Side-chain recognition between a minibinder and PilT

The target is the twitching motility protein PilT, or a domain of it: MVIVALDTNALMVPVELEIRIFEELELLLPSPEFVIPEPVLQELSSLKHGKGVASRAARVGLDLAKMRCKIIKTENAAADESFLELSYTSQIDYVVTNDLSLRDRLLGTGIPVVGVRGQNTLHIMEP

The starting design is a minibinder of 64 residues: NAENFSIQELEVHMGLAKALYEDLEEDLAKTTDGAKAEEIRAQMAAAVQEYQELYAVLQEKKNQ

Backbone model:
């Protein structure tokens, strides 16, 4: 069993890229349990307004987070810093993100990062 | 065909039907033309029906 944290954009992937992100992660990783830091929930909530693909993706992403993820409180209110906090405190094993800056910082803390490639492909980057 | 969707695909499509309903609800609040309001209400009812159909399929799959 591994603890897998998803960033805001990873939760929008099911709508924006039509990818079954949770099913693909279950195939890729050994018995994953999904988590999101509370600041990520706040980011999704701020993106849900309006009438566009991004707004619909954020609203669906919020629903998926509530159905499939545990929400973890963090001391940091910034989403990127909350992932680093969870890594430093050994509360997560993987983070799903395509953000290159966040990825490089997380690899620096010693945990692997899962990225989404085109054509519905996930890949693991090892620290 | 909803019966061919995975559980996760059903959840995404249910979320999209819900999002459409919410958008139509906002449109209805801005509409003063009675004919347009009735059209929006019909679209809202269709979104609810789709959500309910997807939910029934989802429950069926969870029982398998």
């Amino acid at each position: 069993m591994v603890i897998v944290a998803l960033d805001t954009n990873a939760l929008m992937v099911p709508v924006e890229l039509e990818i079954r992100i949770f099913e693909e992660l279950e195939l890729l990783l050994p018995s994953p349990e999904f988590v999101i830091p509370e600041p990520v929930l706040q980011e999704l909530s701020s993106l849900k307004h309006g009438k566009g693909v991004a707004s619909r993706a954020a609203r669906v992403g919020l629903d998926l987070a509530k159905m499939r993820c545990k929400i973890i409180k963090t001391e940091n209110a910034a989403a990127d810093e909350s992932f680093l906090e969870l890594s430093y405190t050994s509360q997560i094993d993987y983070v799903v993100t395509n953000d290159l800056s966040l990825r490089d910082r997380l690899l620096g803390t010693g945990i692997p990062v899962v990225g989404v490639r085109g054509q519905n492909t996930l890949h693991i980057m090892e620290p | 065909n909803a019966e061919n969707f995975s559980i996760q695909e059903l959840e995404v499509h249910m979320g999209l039907a819900k999002a459409l309903y919410e958008d139509l609800e906002e449109d209805l609040a801005k509409t003063t033309d009675g004919a347009k309001a009735e059209e929006i209400r019909a679209q809202m009812a269709a979104a609810v029906q789709e959500y309910q159909e997807l939910y029934a399929v989802l429950q069926e799959k969870k029982n398998q």

The site is largely helical. Target residues P14, V15, V60, L64 and M67 form a nonpolar surface, bordered by the basic R20, K51, R56, R59 and R68 and the acidic E23 and D63. The binder meets it with its first helix and the loop just before it. All structures and binding effects described here come from computation, and none has been measured. Each step makes one substitution in the current lead, the best design so far.

The first step, A19Q in the binder's first helix, is predicted to diminish binding sharply. A19 rests against target R56 and hydrogen-bonds through its backbone to target R59. The glutamine variant cannot be placed reliably, so its contacts are unknown, but a longer side chain may not fit where the helix comes so close to the target. Alanine stays.

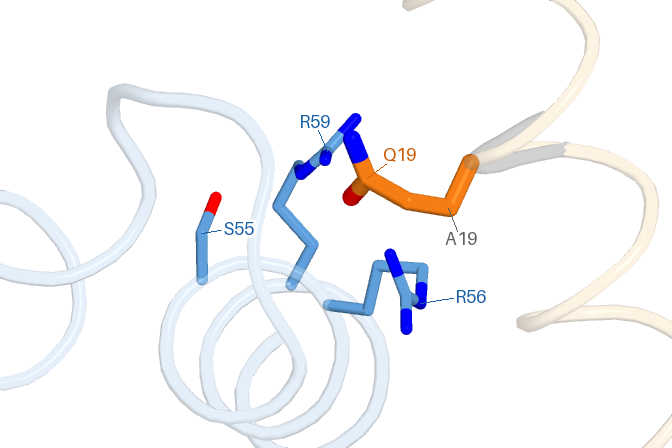
A19Q is laid onto the earlier design's pose near target S55, R56 and R59, with the old side chain in gray, the new one in orange and target residues in blue. Dashes in these pictures mark polar contacts in a single prediction; only those that persist from model to model count as bonds in the text.

E9Y, near the start of that helix, is computed to be unfavorable. Binder E9 lies against target R20, whereas the tyrosine variant has no dependable docked structure. An acid plausibly suits this positively charged neighbor better than a neutral ring does, and E9 is retained.

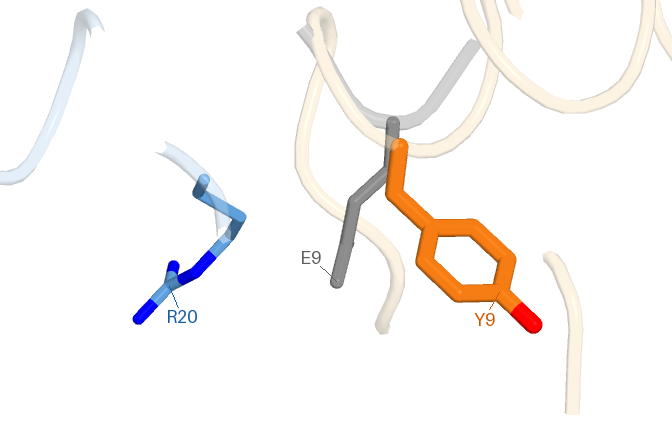
E9Y is shown beside target R20.

Q8H is expected to reduce affinity greatly. Binder Q8 nestles against target F22 and E23 and hydrogen-bonds to their backbone. With histidine, no clear binding mode emerges. Main-chain groups offer little freedom to adjust, and a rigid ring probably cannot meet them as the flexible glutamine does. The substitution is dropped.

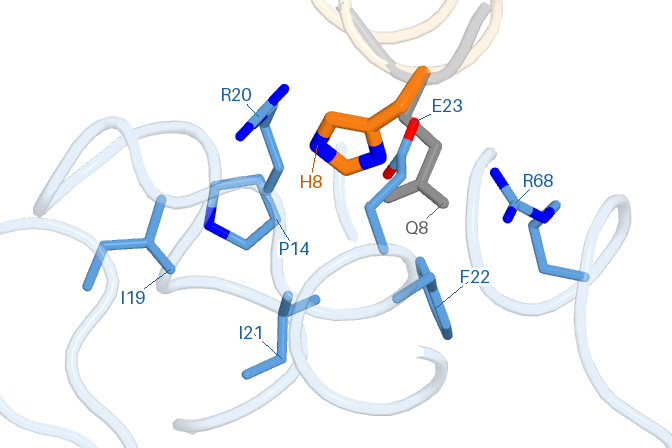
Q8H is shown among target residues including I21, F22 and E23.

V12T is predicted to boost binding and becomes the current lead. Binder V12 touches target V60, while the similarly sized but more polar threonine leans on target P14. Elsewhere, binder Q8 gains a hydrogen bond to the backbone of target I21, and binder D23 loses its contact with target K51. The new hydroxyl has no evident hydrogen-bond partner on the target, so the benefit may come from a small reseating of the helix.

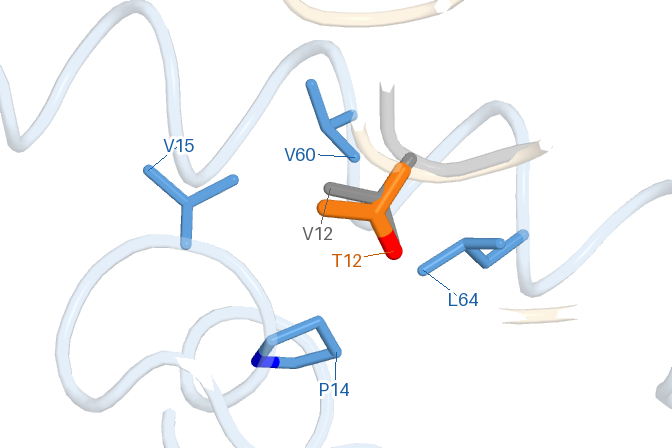
V12T is shown with target P14, V15, V60 and L64.

D27Y gives a much poorer predicted binder than this lead and is set aside. Binder D27, far along the first helix, forms a salt bridge with target K51. The variant's placement is uncertain, but tyrosine lacks the charge for that pairing, which may help secure this end of the helix.

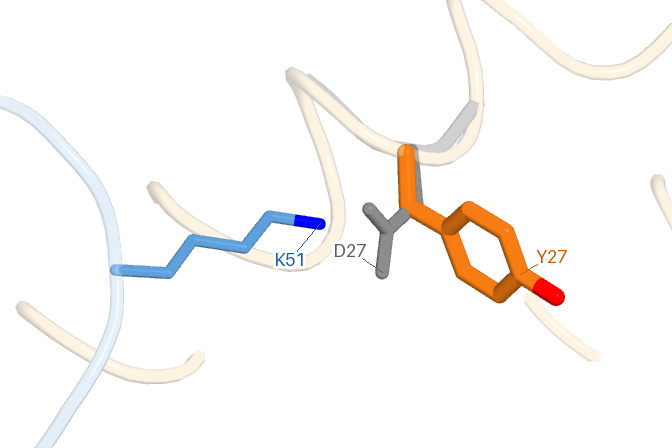
D27Y is overlaid on the earlier design's pose beside target K51.

S6R, in the loop before the helix, is predicted to destabilize the complex severely. Binder S6 hydrogen-bonds to target E23. Arginine makes a salt bridge with E23 but also presses against target R20, bringing two positive charges together. That repulsion may outweigh the gains, which include a salt bridge from binder E9 to target R20 and renewed contact between binder D23 and target K51. Serine is kept.

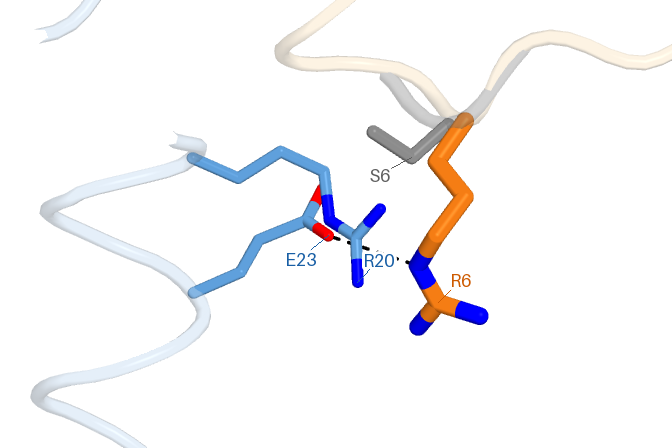
S6R is shown with target R20 and E23.

E22Q is computed to be strongly unfavorable. Binder E22 reaches from the helix to form a salt bridge with target R59. Glutamine has nearly the same shape without the charge, and the variant finds no well-defined position on the target. This suggests that the charge matters, and E22 remains.

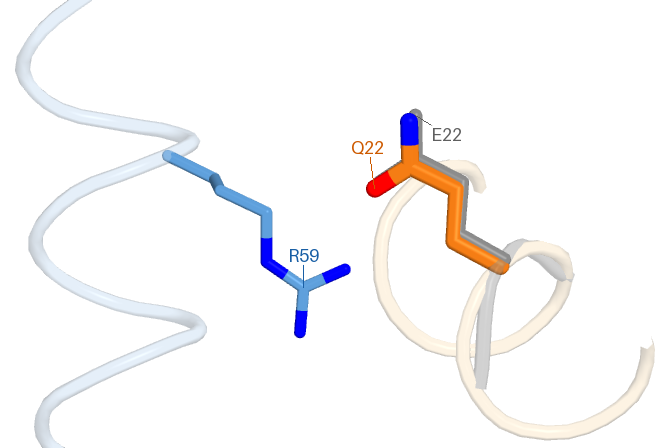
E22Q is superimposed on the earlier design's pose next to target R59.

E11W is expected to reduce affinity markedly. Binder E11, early in the helix, both lies against target M67 and pairs with the charge of target R68. Tryptophan preserves only the M67 contact, and binder Q8 loses its hydrogen bond to target I21. Extra nonpolar surface appears to be a poor exchange for these polar links, so the lead is unchanged.

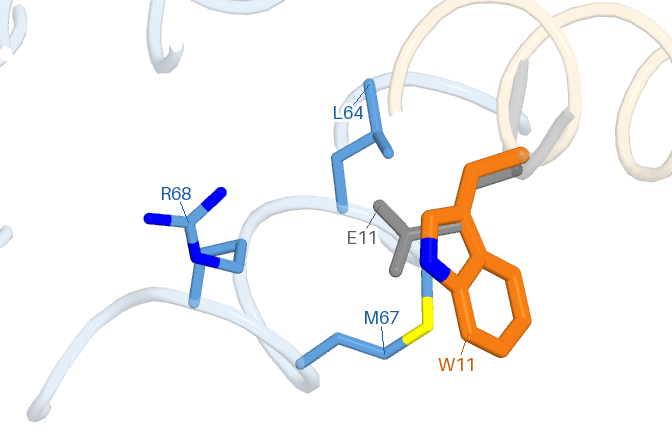
E11W is shown with target L64, M67 and R68.

E11S, at the same position, also yields a far poorer predicted binder and is discarded. No trustworthy complex is obtained, but serine is uncharged and probably too short to reach target M67. Both the large and the small replacement give up the salt bridge to target R68, making its loss the likeliest common cause.

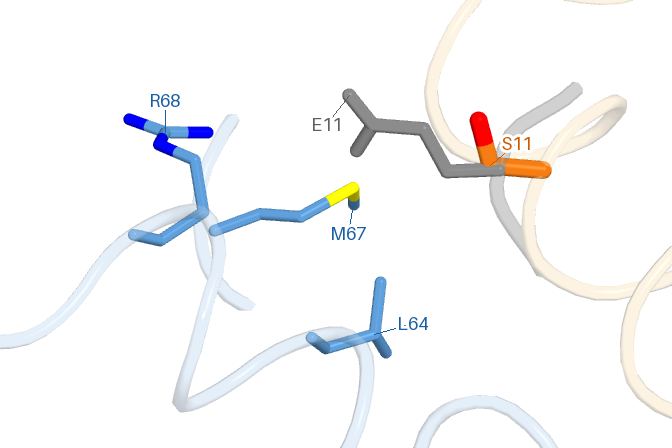
E11S is shown with target L64, M67 and R68.

E9W is predicted to diminish binding steeply. Tryptophan rests on target R20 as the glutamate does, but the hydrogen bond from binder Q8 to target I21 disappears. Aromatic rings often stack well on arginine, yet this step and E9Y together suggest that a flexible acid is the better partner here. E9 again stays.

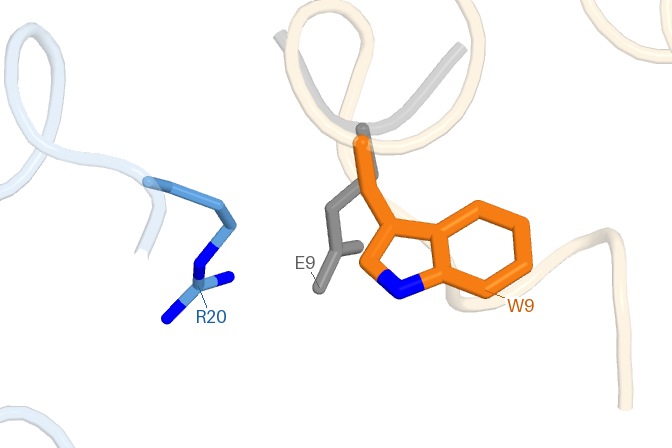
E9W is shown beside target R20.

With Q8Y, the complex is predicted to be greatly destabilized. In the current lead, binder Q8 fits among target R20, F22, E23 and R68 and hydrogen-bonds to the backbone of target I21, F22 and E23. The tyrosine variant cannot be docked with any certainty. As with histidine, a ring seems unable to reproduce the amide's network, and glutamine is retained.

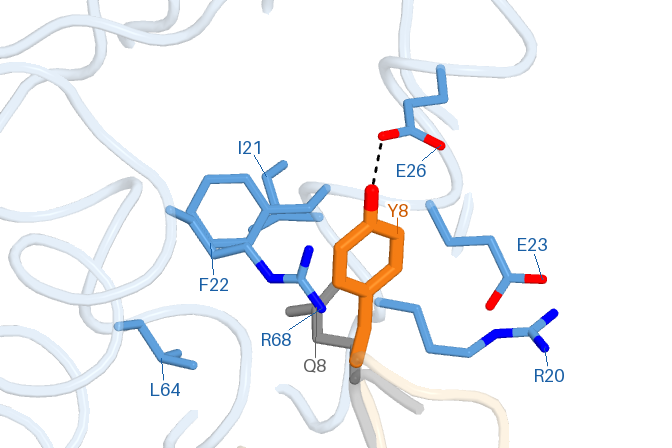
Q8Y is shown among target residues including R20, I21, F22, E23 and R68.

E26A is computed to be highly unfavorable and is not adopted. Binder E26, late in the helix, only grazes target K51, yet the alanine variant has no reliable bound structure. The contacts do not explain so large an effect, although a general attraction between this acidic stretch and the basic target surface may contribute.

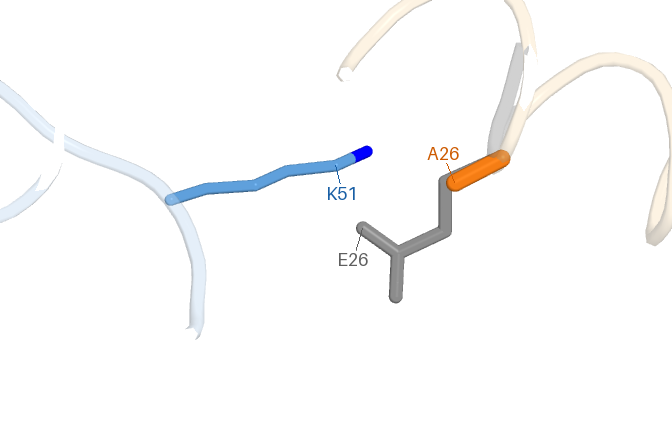
E26A is laid onto the earlier design's pose near target K51.

G15F, in the middle of the binding face, is expected to enhance affinity. Binder G15 scarcely reaches target V60 and D63, whereas phenylalanine settles against target V60, D63, L64 and M67. The ring probably fills a mostly nonpolar space that glycine leaves empty. Binder L16 and D23 also gain contact with target R56, while L16 leaves target V15. F15 joins T12 in the current lead.

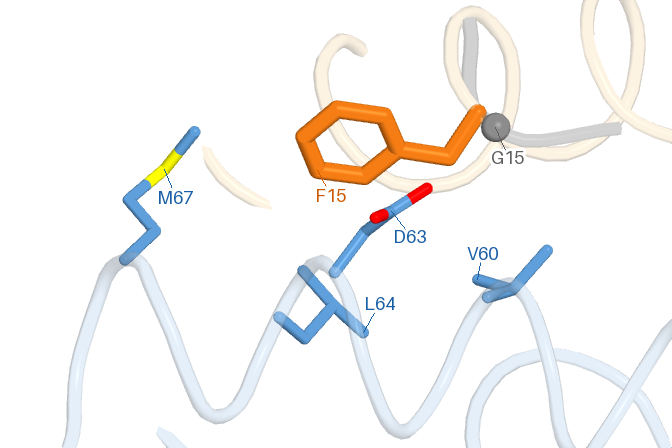
G15F is shown with target V60, D63, L64 and M67.

A19E makes a far poorer predicted binder. Since binder A19 adjoins target R56 and R59, an acid might seem a natural match, but the variant has no convincing placement. Glutamate and glutamine fare alike here, which points to limited room regardless of charge. The lead keeps alanine.

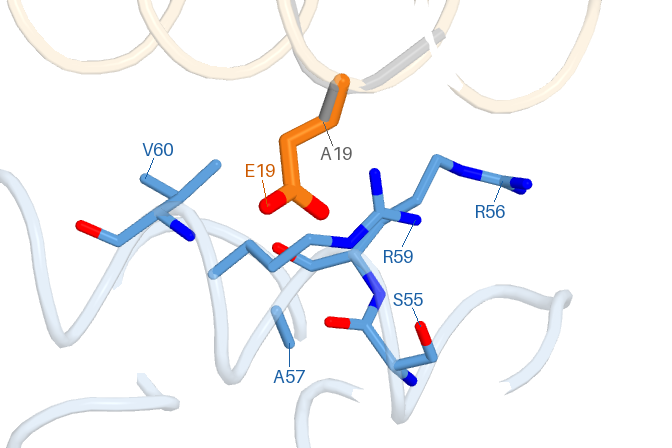
A19E is overlaid on the earlier design's pose among target residues including R56, R59 and V60.

E22A is predicted to diminish binding and is not carried forward. The salt bridge to target R59 gives way to a glancing contact. Binder A19 now touches R59 and binder L16 regains target V15, while binder D23 parts from target R56. Loss of charge fits both neutral replacements of E22, though the contacts do not establish why alanine costs less than glutamine.

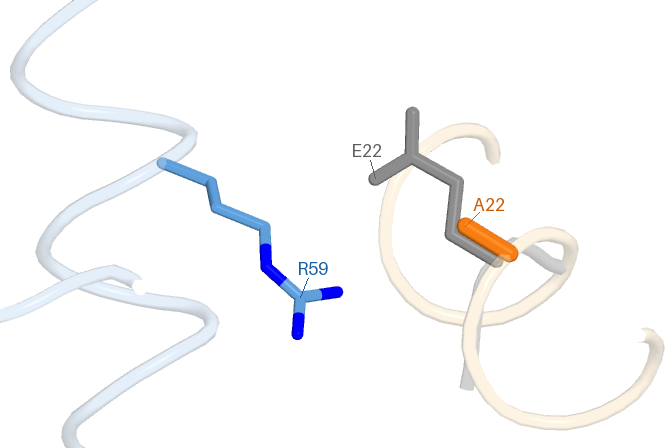
E22A is shown beside target R59.

F15V is expected to reduce affinity substantially. Binder F15 spans target V60, D63, L64 and M67, and with valine the bound arrangement becomes uncertain. Nonpolar character alone seems insufficient: valine probably lacks the reach of the ring, and its branched side chain is less suited to a helix. Phenylalanine remains.

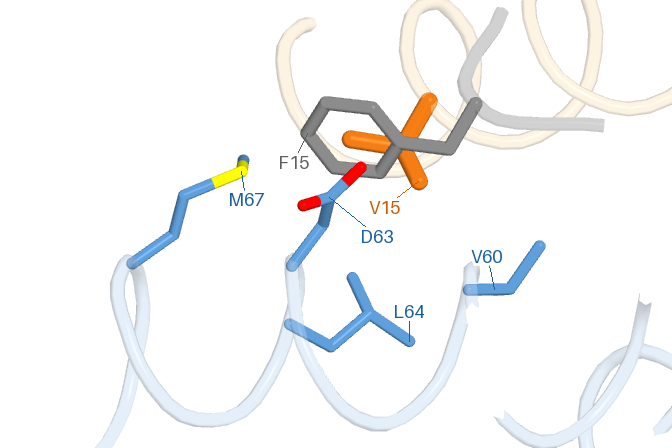
F15V is shown with target V60, D63, L64 and M67.

L20W, also in the first helix, is predicted to stabilize the complex and enters the current lead. Binder L20 touches target R56, but tryptophan makes no lasting contact with the target. Binder A19 and D23 also withdraw from R56, with D23 giving up a salt bridge to it. In exchange, the backbone of binder I7 hydrogen-bonds to target E23, binder L16 returns to target V15, and D23 returns to target K51. Any benefit therefore seems indirect, perhaps through a shift in how the helix sits.

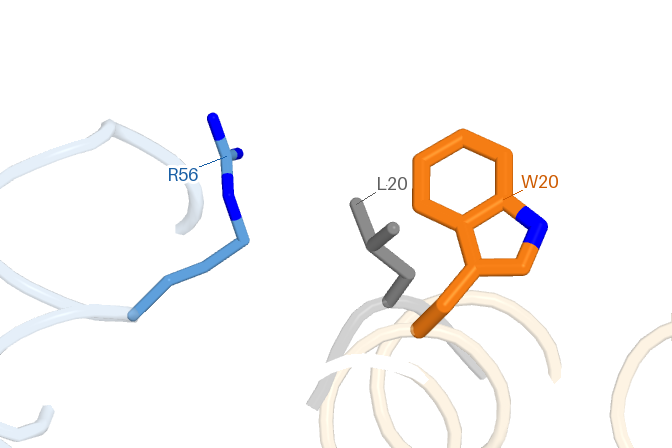
L20W is shown with target R56.

E26D is computed to be roughly neutral. The shorter aspartate forms a salt bridge with target K51, which binder E26 merely brushes. Taken with E26A, this suggests that negative charge in the area counts for more than a particular pairing. The lead keeps E26.

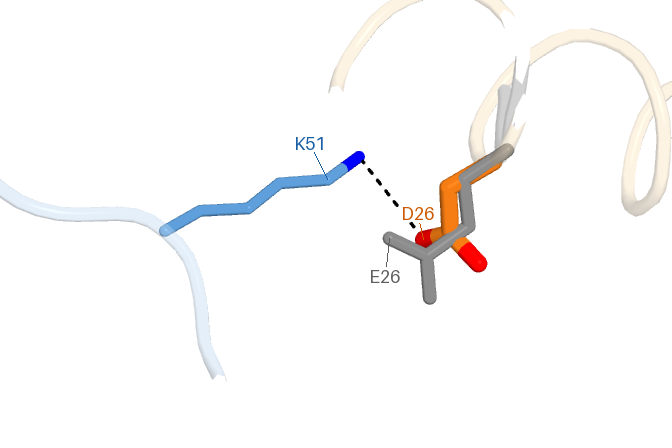
E26D is shown beside target K51.

The best design overall carries V12T, G15F and L20W. It is a far better predicted binder than the starting design, and its interface is modelled with confidence.

Its sequence is: NAENFSIQELETHMFLAKAWYEDLEEDLAKTTDGAKAEEIRAQMAAAVQEYQELYAVLQEKKNQ

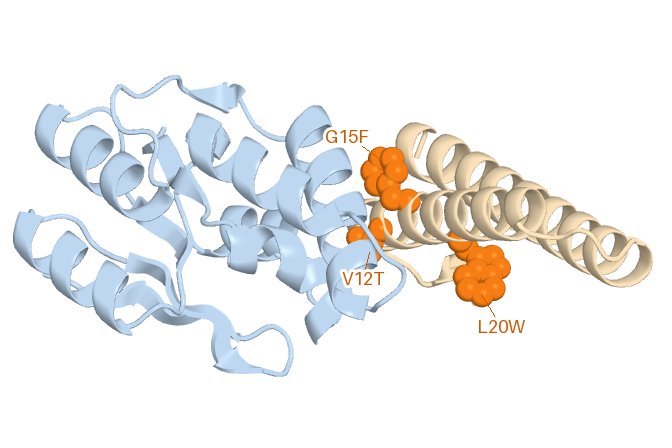
The whole final complex is shown with the target in pale blue, the binder in pale orange and the side chains that differ from the start as orange spheres.

Against this site, the predictions favor a helix with a nonpolar center and polar anchors on either side. The center takes a large ring at binder position 15, covering target V60, L64 and M67, alongside binder L16 on target V15 and V60 and binder T12 on target P14. At one end, glutamine at binder position 8 bonds to the target backbone from I21 to E23, supported by a small polar residue at position 6. Acids are favored at binder positions 9, 11 and 22, facing target R20, R68 and R59 respectively, and at 26 and 27, near target K51. Binder K18 and D23 add salt bridges to target D63 and R59, though neither is tested by substitution. Position 19 is best left small, and tryptophan is preferred to leucine at 20 despite having no steady target contact.

The predictions disfavor neutralizing the tested acids, putting rings at binder positions 8, 9, 11 or 27, lengthening the side chain at 19, shrinking the one at 15, and placing a positive charge at 6 beside target R20.